An exposed β-strand poses a double chemical problem: its backbone needs hydrogen-bond partners, while its hydrophobic side chains need cover from water. This site on cell shape determination protein CcmA from Candidatus Chloroploca presents two such strands. All structures and binding outcomes here come from computation, and none has been measured.

Target sequence: MLIRAGNVVLHTDAQVGGSIYVLGGALDVDGLIMGDLVVLDGWVTLGPTARIGGDLRIGNGTTRGSELALVEGSIISGLTLPVEQA

Starting minibinder, 92 residues: SEEEEEEIKELVKEIFKDGKGESAIIIIPPLEDGYNLIYIYSKDEISFLIVPEDVTITIRSDPDDPDILNVYLTSPDGEEKIIKFVVRPPPS

Structure prediction before any mutation:
């Protein structure tokens, strides 16, 4: 599923079985991501109920509240898409 | 802007090129003209829905089926539409 929106909310009862890729826009995370959260660009807010089963990968985006969330893997910076070109 | 849509489709193809076969949620900025867009992937088909910029998108798990995500489209006037999205693990 691809969402092109200015504001997206992952509700506290949400359980995403895969990964979430943020290429821009705004995402509020209050639920569970079983895979990775990849923030290449955009504005992500992690709430105190947010859980990430994999890694939090941060490229050029802004991520707030990573200290409030439970990240089971690692927090990784400097990520780029494999074939993304400007 | 059709040129921007084509760039987005190519970007999505590159993200899924790893062949993991997982369903993923990809969030990108709205179009310059203030429209929001939802791309729906099912069995190698790509569909999309254009919604107004002021629509809030909320993702919740279906209480009866953990493989289903309910996508709520909420207008500022309180009108709500629900789209069900089936998320299946990739075959091993």
């Amino acid at each position: 599923m691809l969402i092109r929106a200015g504001n997206v909310v992952l509700h506290t009862d949400a359980q995403v079985g895969g990964s979430i890729y943020v290429l821009g826009g705004a995402l509020d995370v209050d639920g569970l991501i079983m895979g990775d959260l990849v923030v290449l660009d955009g504005w992500v807010t992690l709430g105190p109920t947010a859980r990430i089963g994999g890694d939090l990968r941060i490229g050029n985006g802004t991520t707030r509240g990573s200290e409030l969330a439970l990240v089971e893997g690692s927090i990784i910076s400097g990520l780029t898409l494999p074939v993304e070109q400007a | 802007s059709e040129e921007e849509e084509e760039e987005i489709k190519e970007l999505v193809k590159e993200i899924f090129k790893d062949g993991k076969g997982e369903s993923a949620i990809i969030i990108i900025p709205p179009l310059e003209d203030g429209y929001n867009l939802i791309y729906i992937y099912s069995k190698d088909e790509i569909s999309f829905l254009i919604v107004p910029e002021d629509v809030t998108i909320t993702i919740r798990s279906d209480p009866d089926d953990p493989d289903i995500l309910n996508v709520y489209l909420t207008s500022p006037d309180g009108e709500e539409k629900i789209i069900k999205f089936v998320v299946r693990p990739p075959p091993s």

Initially, binder residues 25–27 run alongside target S19–L23, and binder residues 57–59 alongside target V9–H11. Each design is compared with the baseline, the best so far, and its substitutions carry forward only if it becomes the new baseline.

## Design 1: Both pairing strands

In I25->M/I27->V/S61->G, the original isoleucines touch hydrophobic target residues including I20 and V22, while the serine hydrogen-bonds to the target backbone at D13 and Q15. The result is a poorer predicted binder. It cannot be placed reliably on the target, so the cause remains unclear.

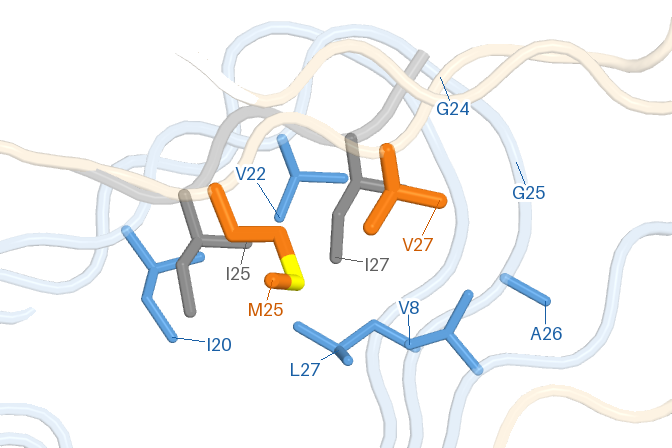
I27->V and I25->M (old side chains gray, new orange) near target V8, I20, V22 and L27 (blue). Only one of the repeated predictions is pictured each time, with dashes for its possible hydrogen bonds; only those that persist from model to model count as bonds in the text.

## Design 2: The second strand

N36->F replaces a polar residue lying against target R4 and A5. It is predicted to boost binding and becomes the baseline. The new ring only grazes target N7, but the binder shifts and its P29 reaches target L23, so the benefit may come from repositioning.

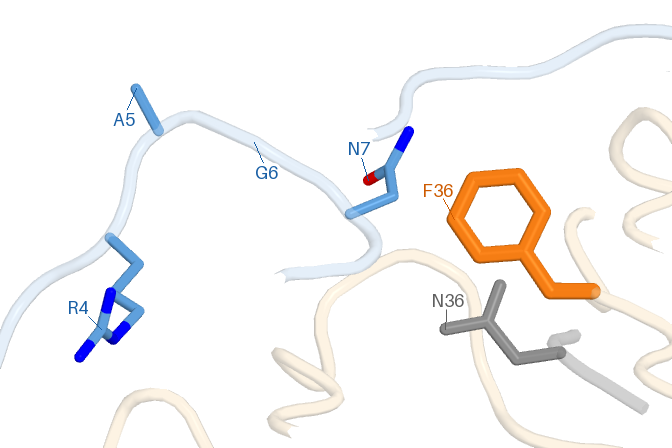
N36->F beside target R4, A5, G6 and N7.

## Design 3: Helix, loop and strand

E14->K/P29->A/I59->V changes residues touching target V83, L23/G24 and V8/L10, respectively. Predicted binding is essentially unchanged. The lysine finds no lasting partner, but alanine retains target L23, and valine keeps target L10 and the backbone pairing, which may suffice.

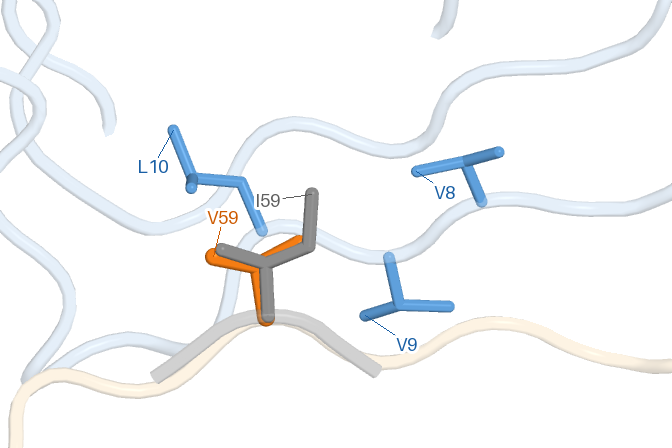
I59->V with target V8, V9 and L10.

## Design 4: Aliphatic side chains

Before L11->T/I26->W/I38->R, binder L11 meets target V83, binder I26 rests on target Y21 and L23, and binder I38 has no consistent partner. The combination is predicted to diminish binding. No dependable complex emerges; tryptophan might crowd the interface, or the polar replacements might unsettle the fold.

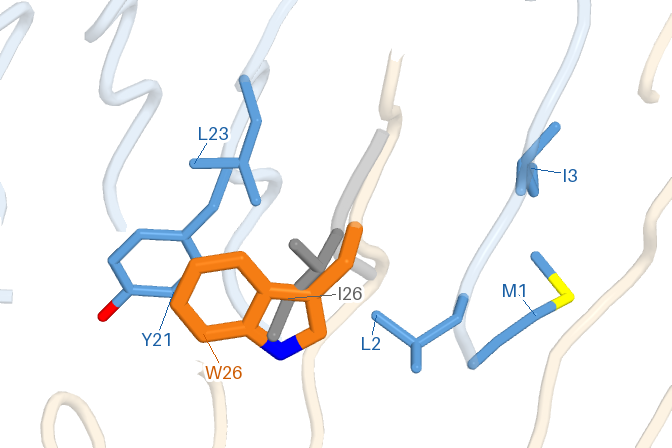
I26->W near target L2, Y21 and L23.

## Design 5: Charged positions

E7->D/R60->H alters a glutamate without steady target contacts and an arginine that touches target H11 and forms a salt bridge with target D13. Predicted binding holds level. Histidine hydrogen-bonds to both partners, plausibly compensating for the salt bridge.

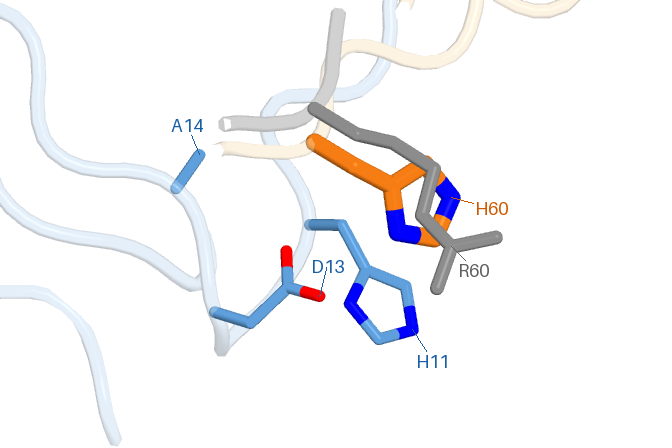
R60->H beside target H11, D13 and A14.

## Design 6: Glycine, serine and isoleucine

In G19->N/S23->P/I57->V, the glycine has no regular partner, the serine pairs with target S19, and the isoleucine pairs with target N7 and V9 while covering V8. This is a better predicted binder and the new baseline.

Asparagine hydrogen-bonds to target S19 and Y21, proline makes only glancing contact, and valine preserves the pairing. As the binder shifts, its D18 also engages target Y21 and R57. These polar contacts may explain the gain, though no substitution is isolated.

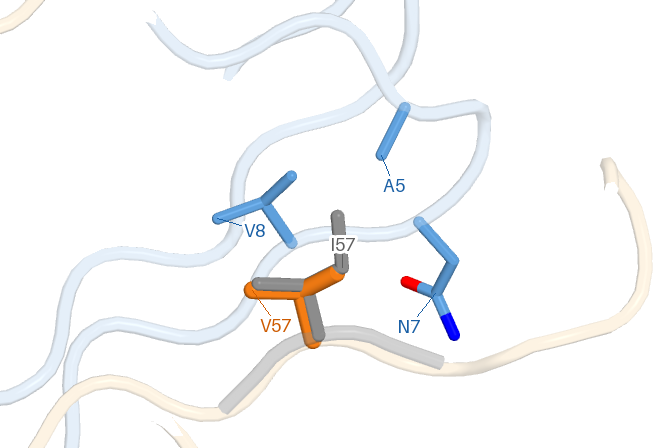
I57->V with target A5, N7 and V8.

## Design 7: A longer acid

D18->E lengthens the residue that hydrogen-bonds to target Y21, forms a salt bridge with target R57 and touches target L81. Predicted binding stays about the same. Glutamate merely brushes target V83, suggesting those interactions are dispensable or offset by new contacts elsewhere with target L2 and G6.

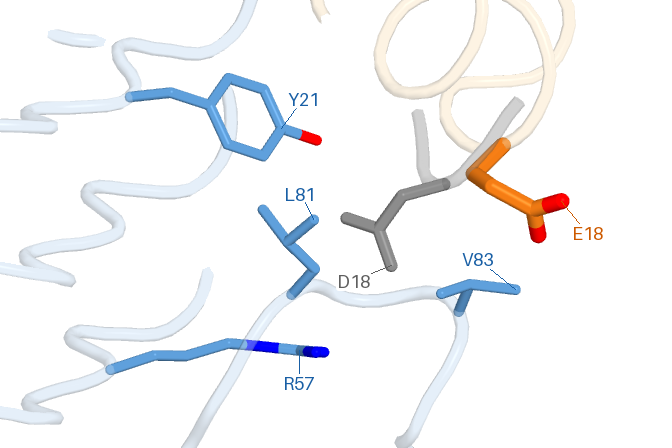
D18->E among target Y21, R57, L81 and V83.

## Design 8: An acid and two rings

E14->D/P29->A/F36->Y changes residues contacting target V83, R4/L23/G24 and R4/A5/G6, respectively. The design is a comparable predicted binder. In a shifted complex, aspartate keeps target V83, alanine keeps target L23, and tyrosine meets target G6 and V8, apparently an even trade.

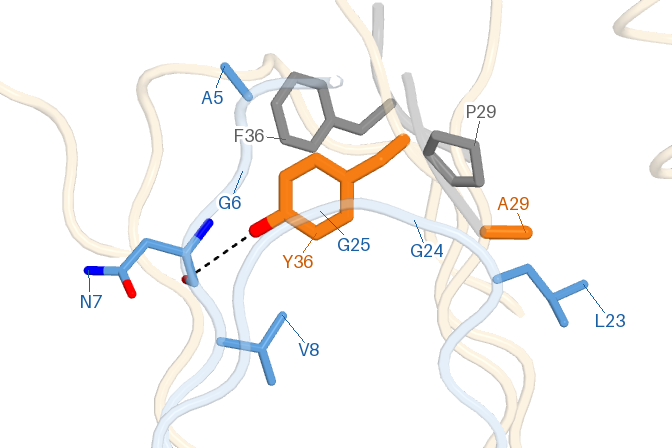
F36->Y and P29->A near target G6, V8, L23 and G24.

## Design 9: Introducing amides

With E14->N/I27->N/F85->I, the outgoing glutamate touches target V83, the phenylalanine touches target M1, and the isoleucine nestles among target I3, V8, V22 and L27. The set is predicted to diminish binding sharply. No trustworthy placement results. An amide facing that hydrophobic cluster is a plausible cause, but the other substitutions may contribute.

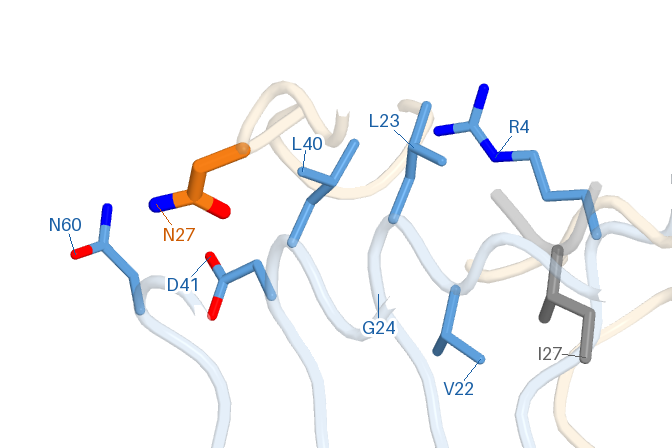
I27->N, overlaid on the earlier design's pose, near target V22, L23 and G24.

## Design 10: The third strand

S47->N replaces a serine that just reaches target L2. Predicted binding is much as before. Asparagine makes no lasting contact, consistent with a peripheral position.

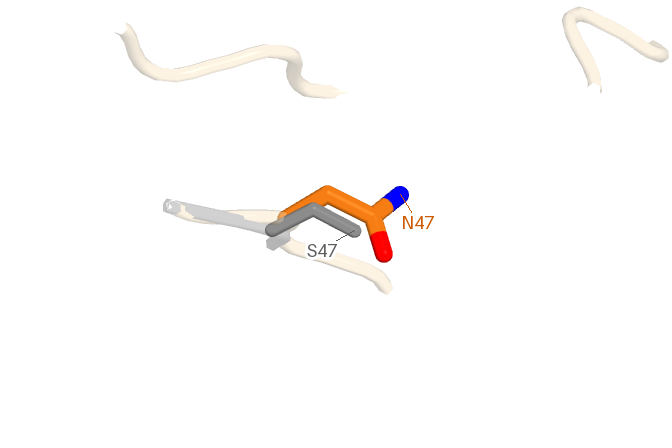
S47->N, with no target residue close enough to draw.

## Design 11: Exchanging hydrophobic residues

I15->F/L31->E/Y41->I alters residues touching target Y21/L23, R4 and, faintly, M1, respectively. It is neither a better nor a poorer predicted binder. The binder shifts, phenylalanine retains target Y21, and the other two disengage, suggesting their contacts matter little.

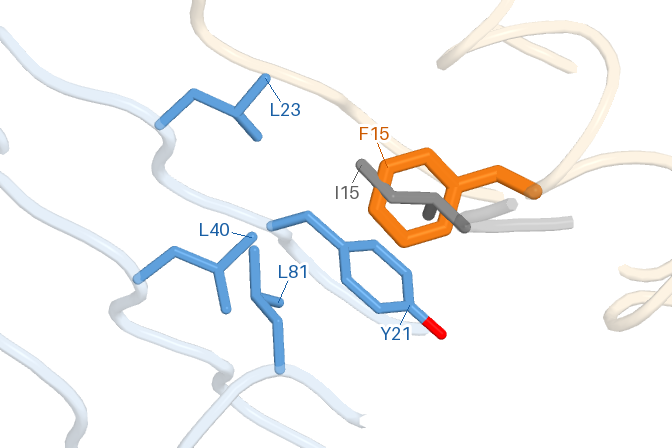
I15->F near target Y21, L23, L40 and L81.

## Design 12: A charge on the helix

L11->K replaces a leucine resting on target L23. The binding prediction hardly moves. Lysine only skims that residue, and its charged tip can probably stay in water.

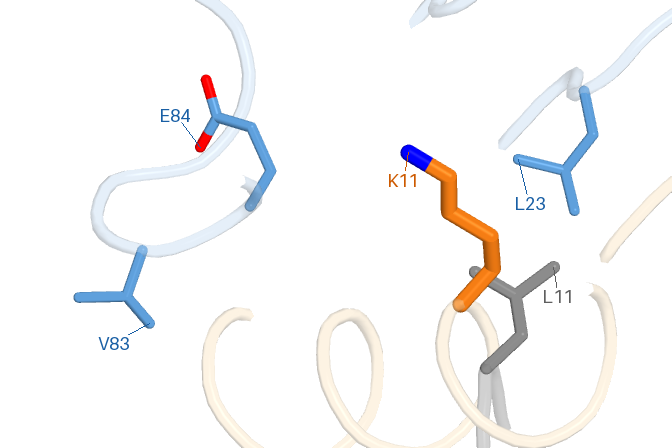
L11->K with target L23, V83 and E84.

## Design 13: One longer, one shorter

D18->E/I28->A revisits the aspartate contacting target Y21, R57 and L81, and trims a loop isoleucine that touches target L2, R4 and L23 and pairs with target I3 and A5. The pair is predicted to boost binding and becomes the baseline.

Glutamate now grazes target R57, and alanine grazes target L23 and G24. Because D18->E alone is neutral, the alanine probably drives the gain, perhaps by permitting the accompanying shift in the binder's position.

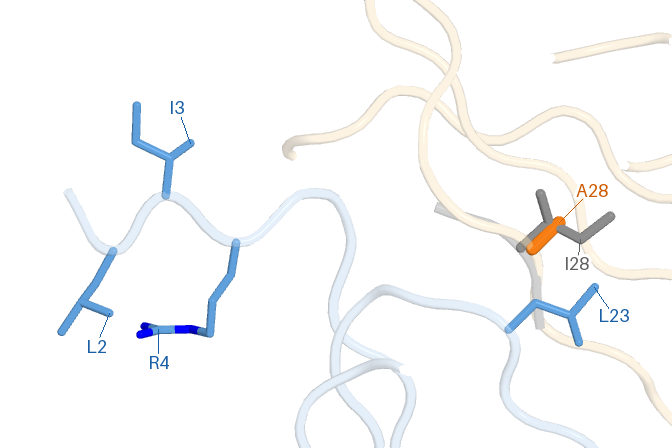
I28->A near target L2, I3, R4 and L23.

## Design 14: Charge and polarity

In E18->K/I26->T, the glutamate lightly contacts target R57, and the isoleucine lies against target Y21 and L23. This is a much poorer predicted binder. Lysine brushes target P82, while threonine keeps both neighbours. Reduced hydrophobic cover or repulsion from target R57 could be responsible; the contacts cannot decide.

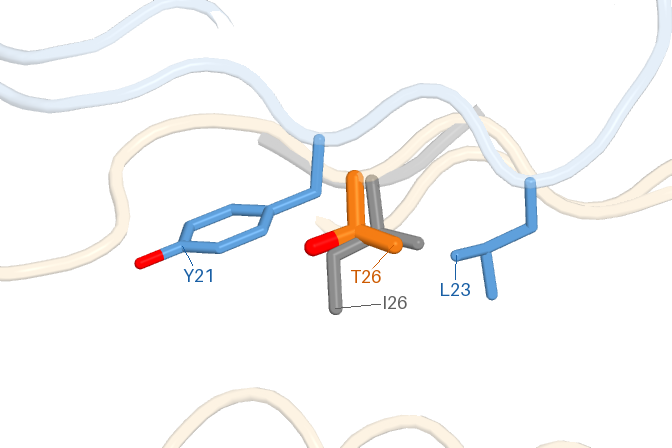
I26->T against target Y21 and L23.

## Design 15: Reversing a charge

E7->R changes a helix residue with no steady target partner. Predicted binding remains similar. Arginine finds no partner either, which probably explains the indifference.

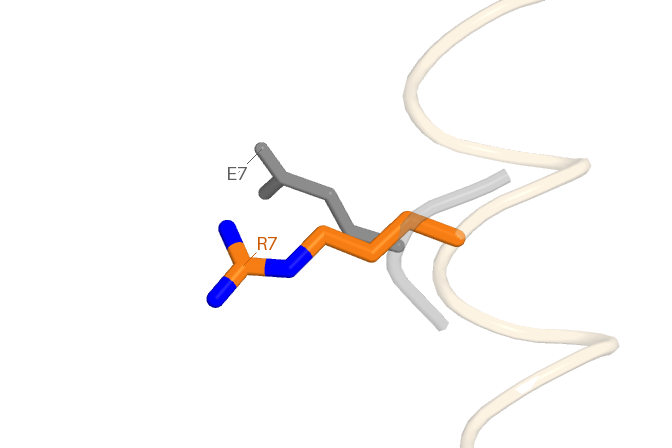
E7->R, with no target residue near enough to show.

## Design 16: The fourth strand

Before I59->L/S61->E, the isoleucine covers target L10, and the serine touches target A14 and hydrogen-bonds to the backbone of target Q15. These substitutions are predicted to diminish binding greatly. Leucine keeps the strand pairing but moves to target V8, while glutamate touches target Q15 without the hydrogen bond. Either change could be costly.

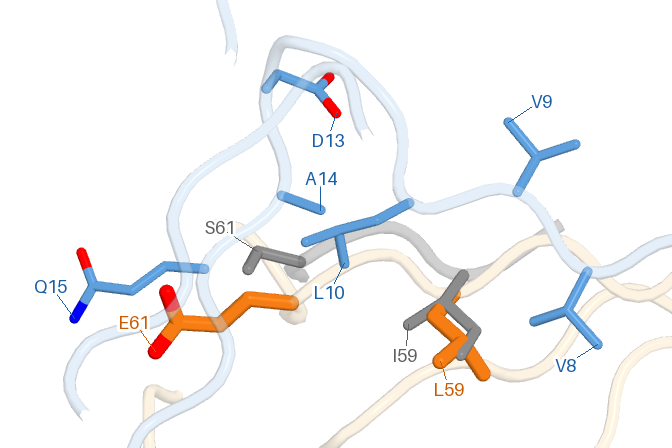
I59->L and S61->E along target V8, L10, A14 and Q15.

## Design 17: Two glutamates

E7->R/E53->N changes the unengaged helix glutamate and a loop glutamate that touches target A5 and pairs with target G6. A better predicted binder results, and it becomes the baseline. Asparagine keeps the same contacts, and binder P30 gains target G25. Since E7->R alone is neutral, E53->N is the likelier cause, possibly by removing charge beside an uncharged surface.

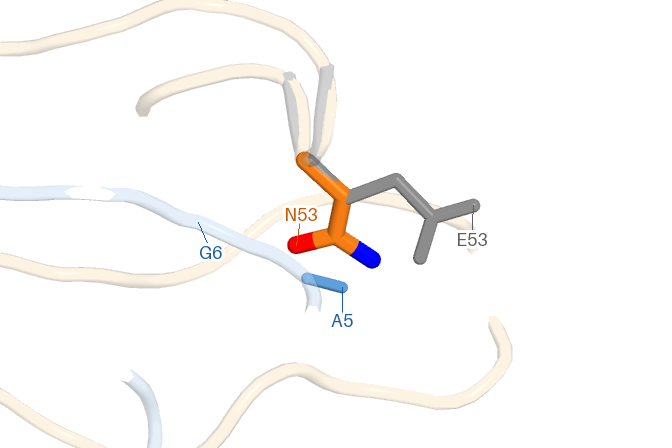
E53->N beside target A5 and G6.

## Design 18: Around the first strand

A24->I/P30->D replaces an alanine against target Y21 and a proline against target A5 and G25. It is a far poorer predicted binder. Isoleucine only skims target S19, aspartate disengages, and binder N53 loses its bond to target G6. Added bulk, added charge or lost loop rigidity might each contribute.

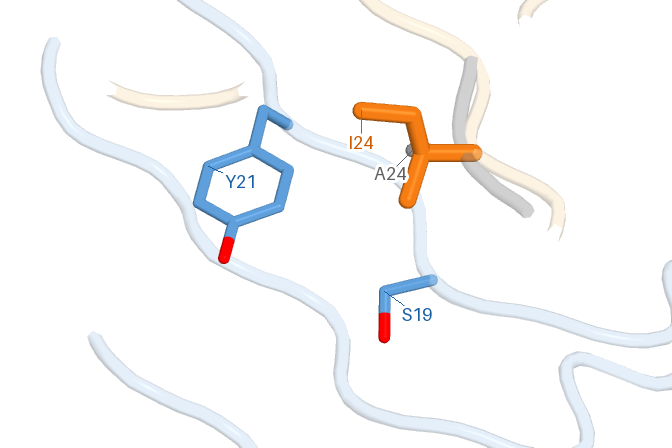
A24->I near target S19 and Y21.

## What the predictions favor

Design 17 is the overall best and a far better predicted binder than the start. It carries E7->R/D18->E/G19->N/S23->P/I28->A/N36->F/E53->N/I57->V, and its interface is modelled with confidence.

Final sequence: SEEEEERIKELVKEIFKENKGEPAIIIAPPLEDGYFLIYIYSKDEISFLIVPNDVTVTIRSDPDDPDILNVYLTSPDGEEKIIKFVVRPPPS

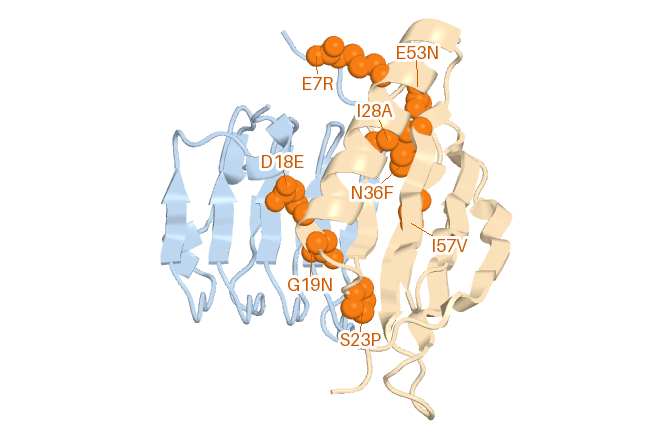
The final complex, with the target pale blue, the binder pale orange and side chains that differ from the start as orange spheres.

The predictions favor backbone pairing with both target strands, backed by β-branched hydrophobic side chains. Binder I25, I26 and I27 cover target V16, Y21, V22, L23 and L27, while binder V57 and I59 cover target V8 and L10.

Around this core, the favored binder has an aromatic residue at 36, small residues at 24 and 28, proline at 30 and a neutral amide at 53. Its N19, R60 and S61 supply polar partners for target Y21, D13 and the Q15 backbone, with histidine also tolerated at binder position 60.

The predictions argue against polar residues at binder positions 26 and 27, extra bulk at 24 and 26, and acids at 30 and 61. Each of these warnings is an inference from substitutions made in combination.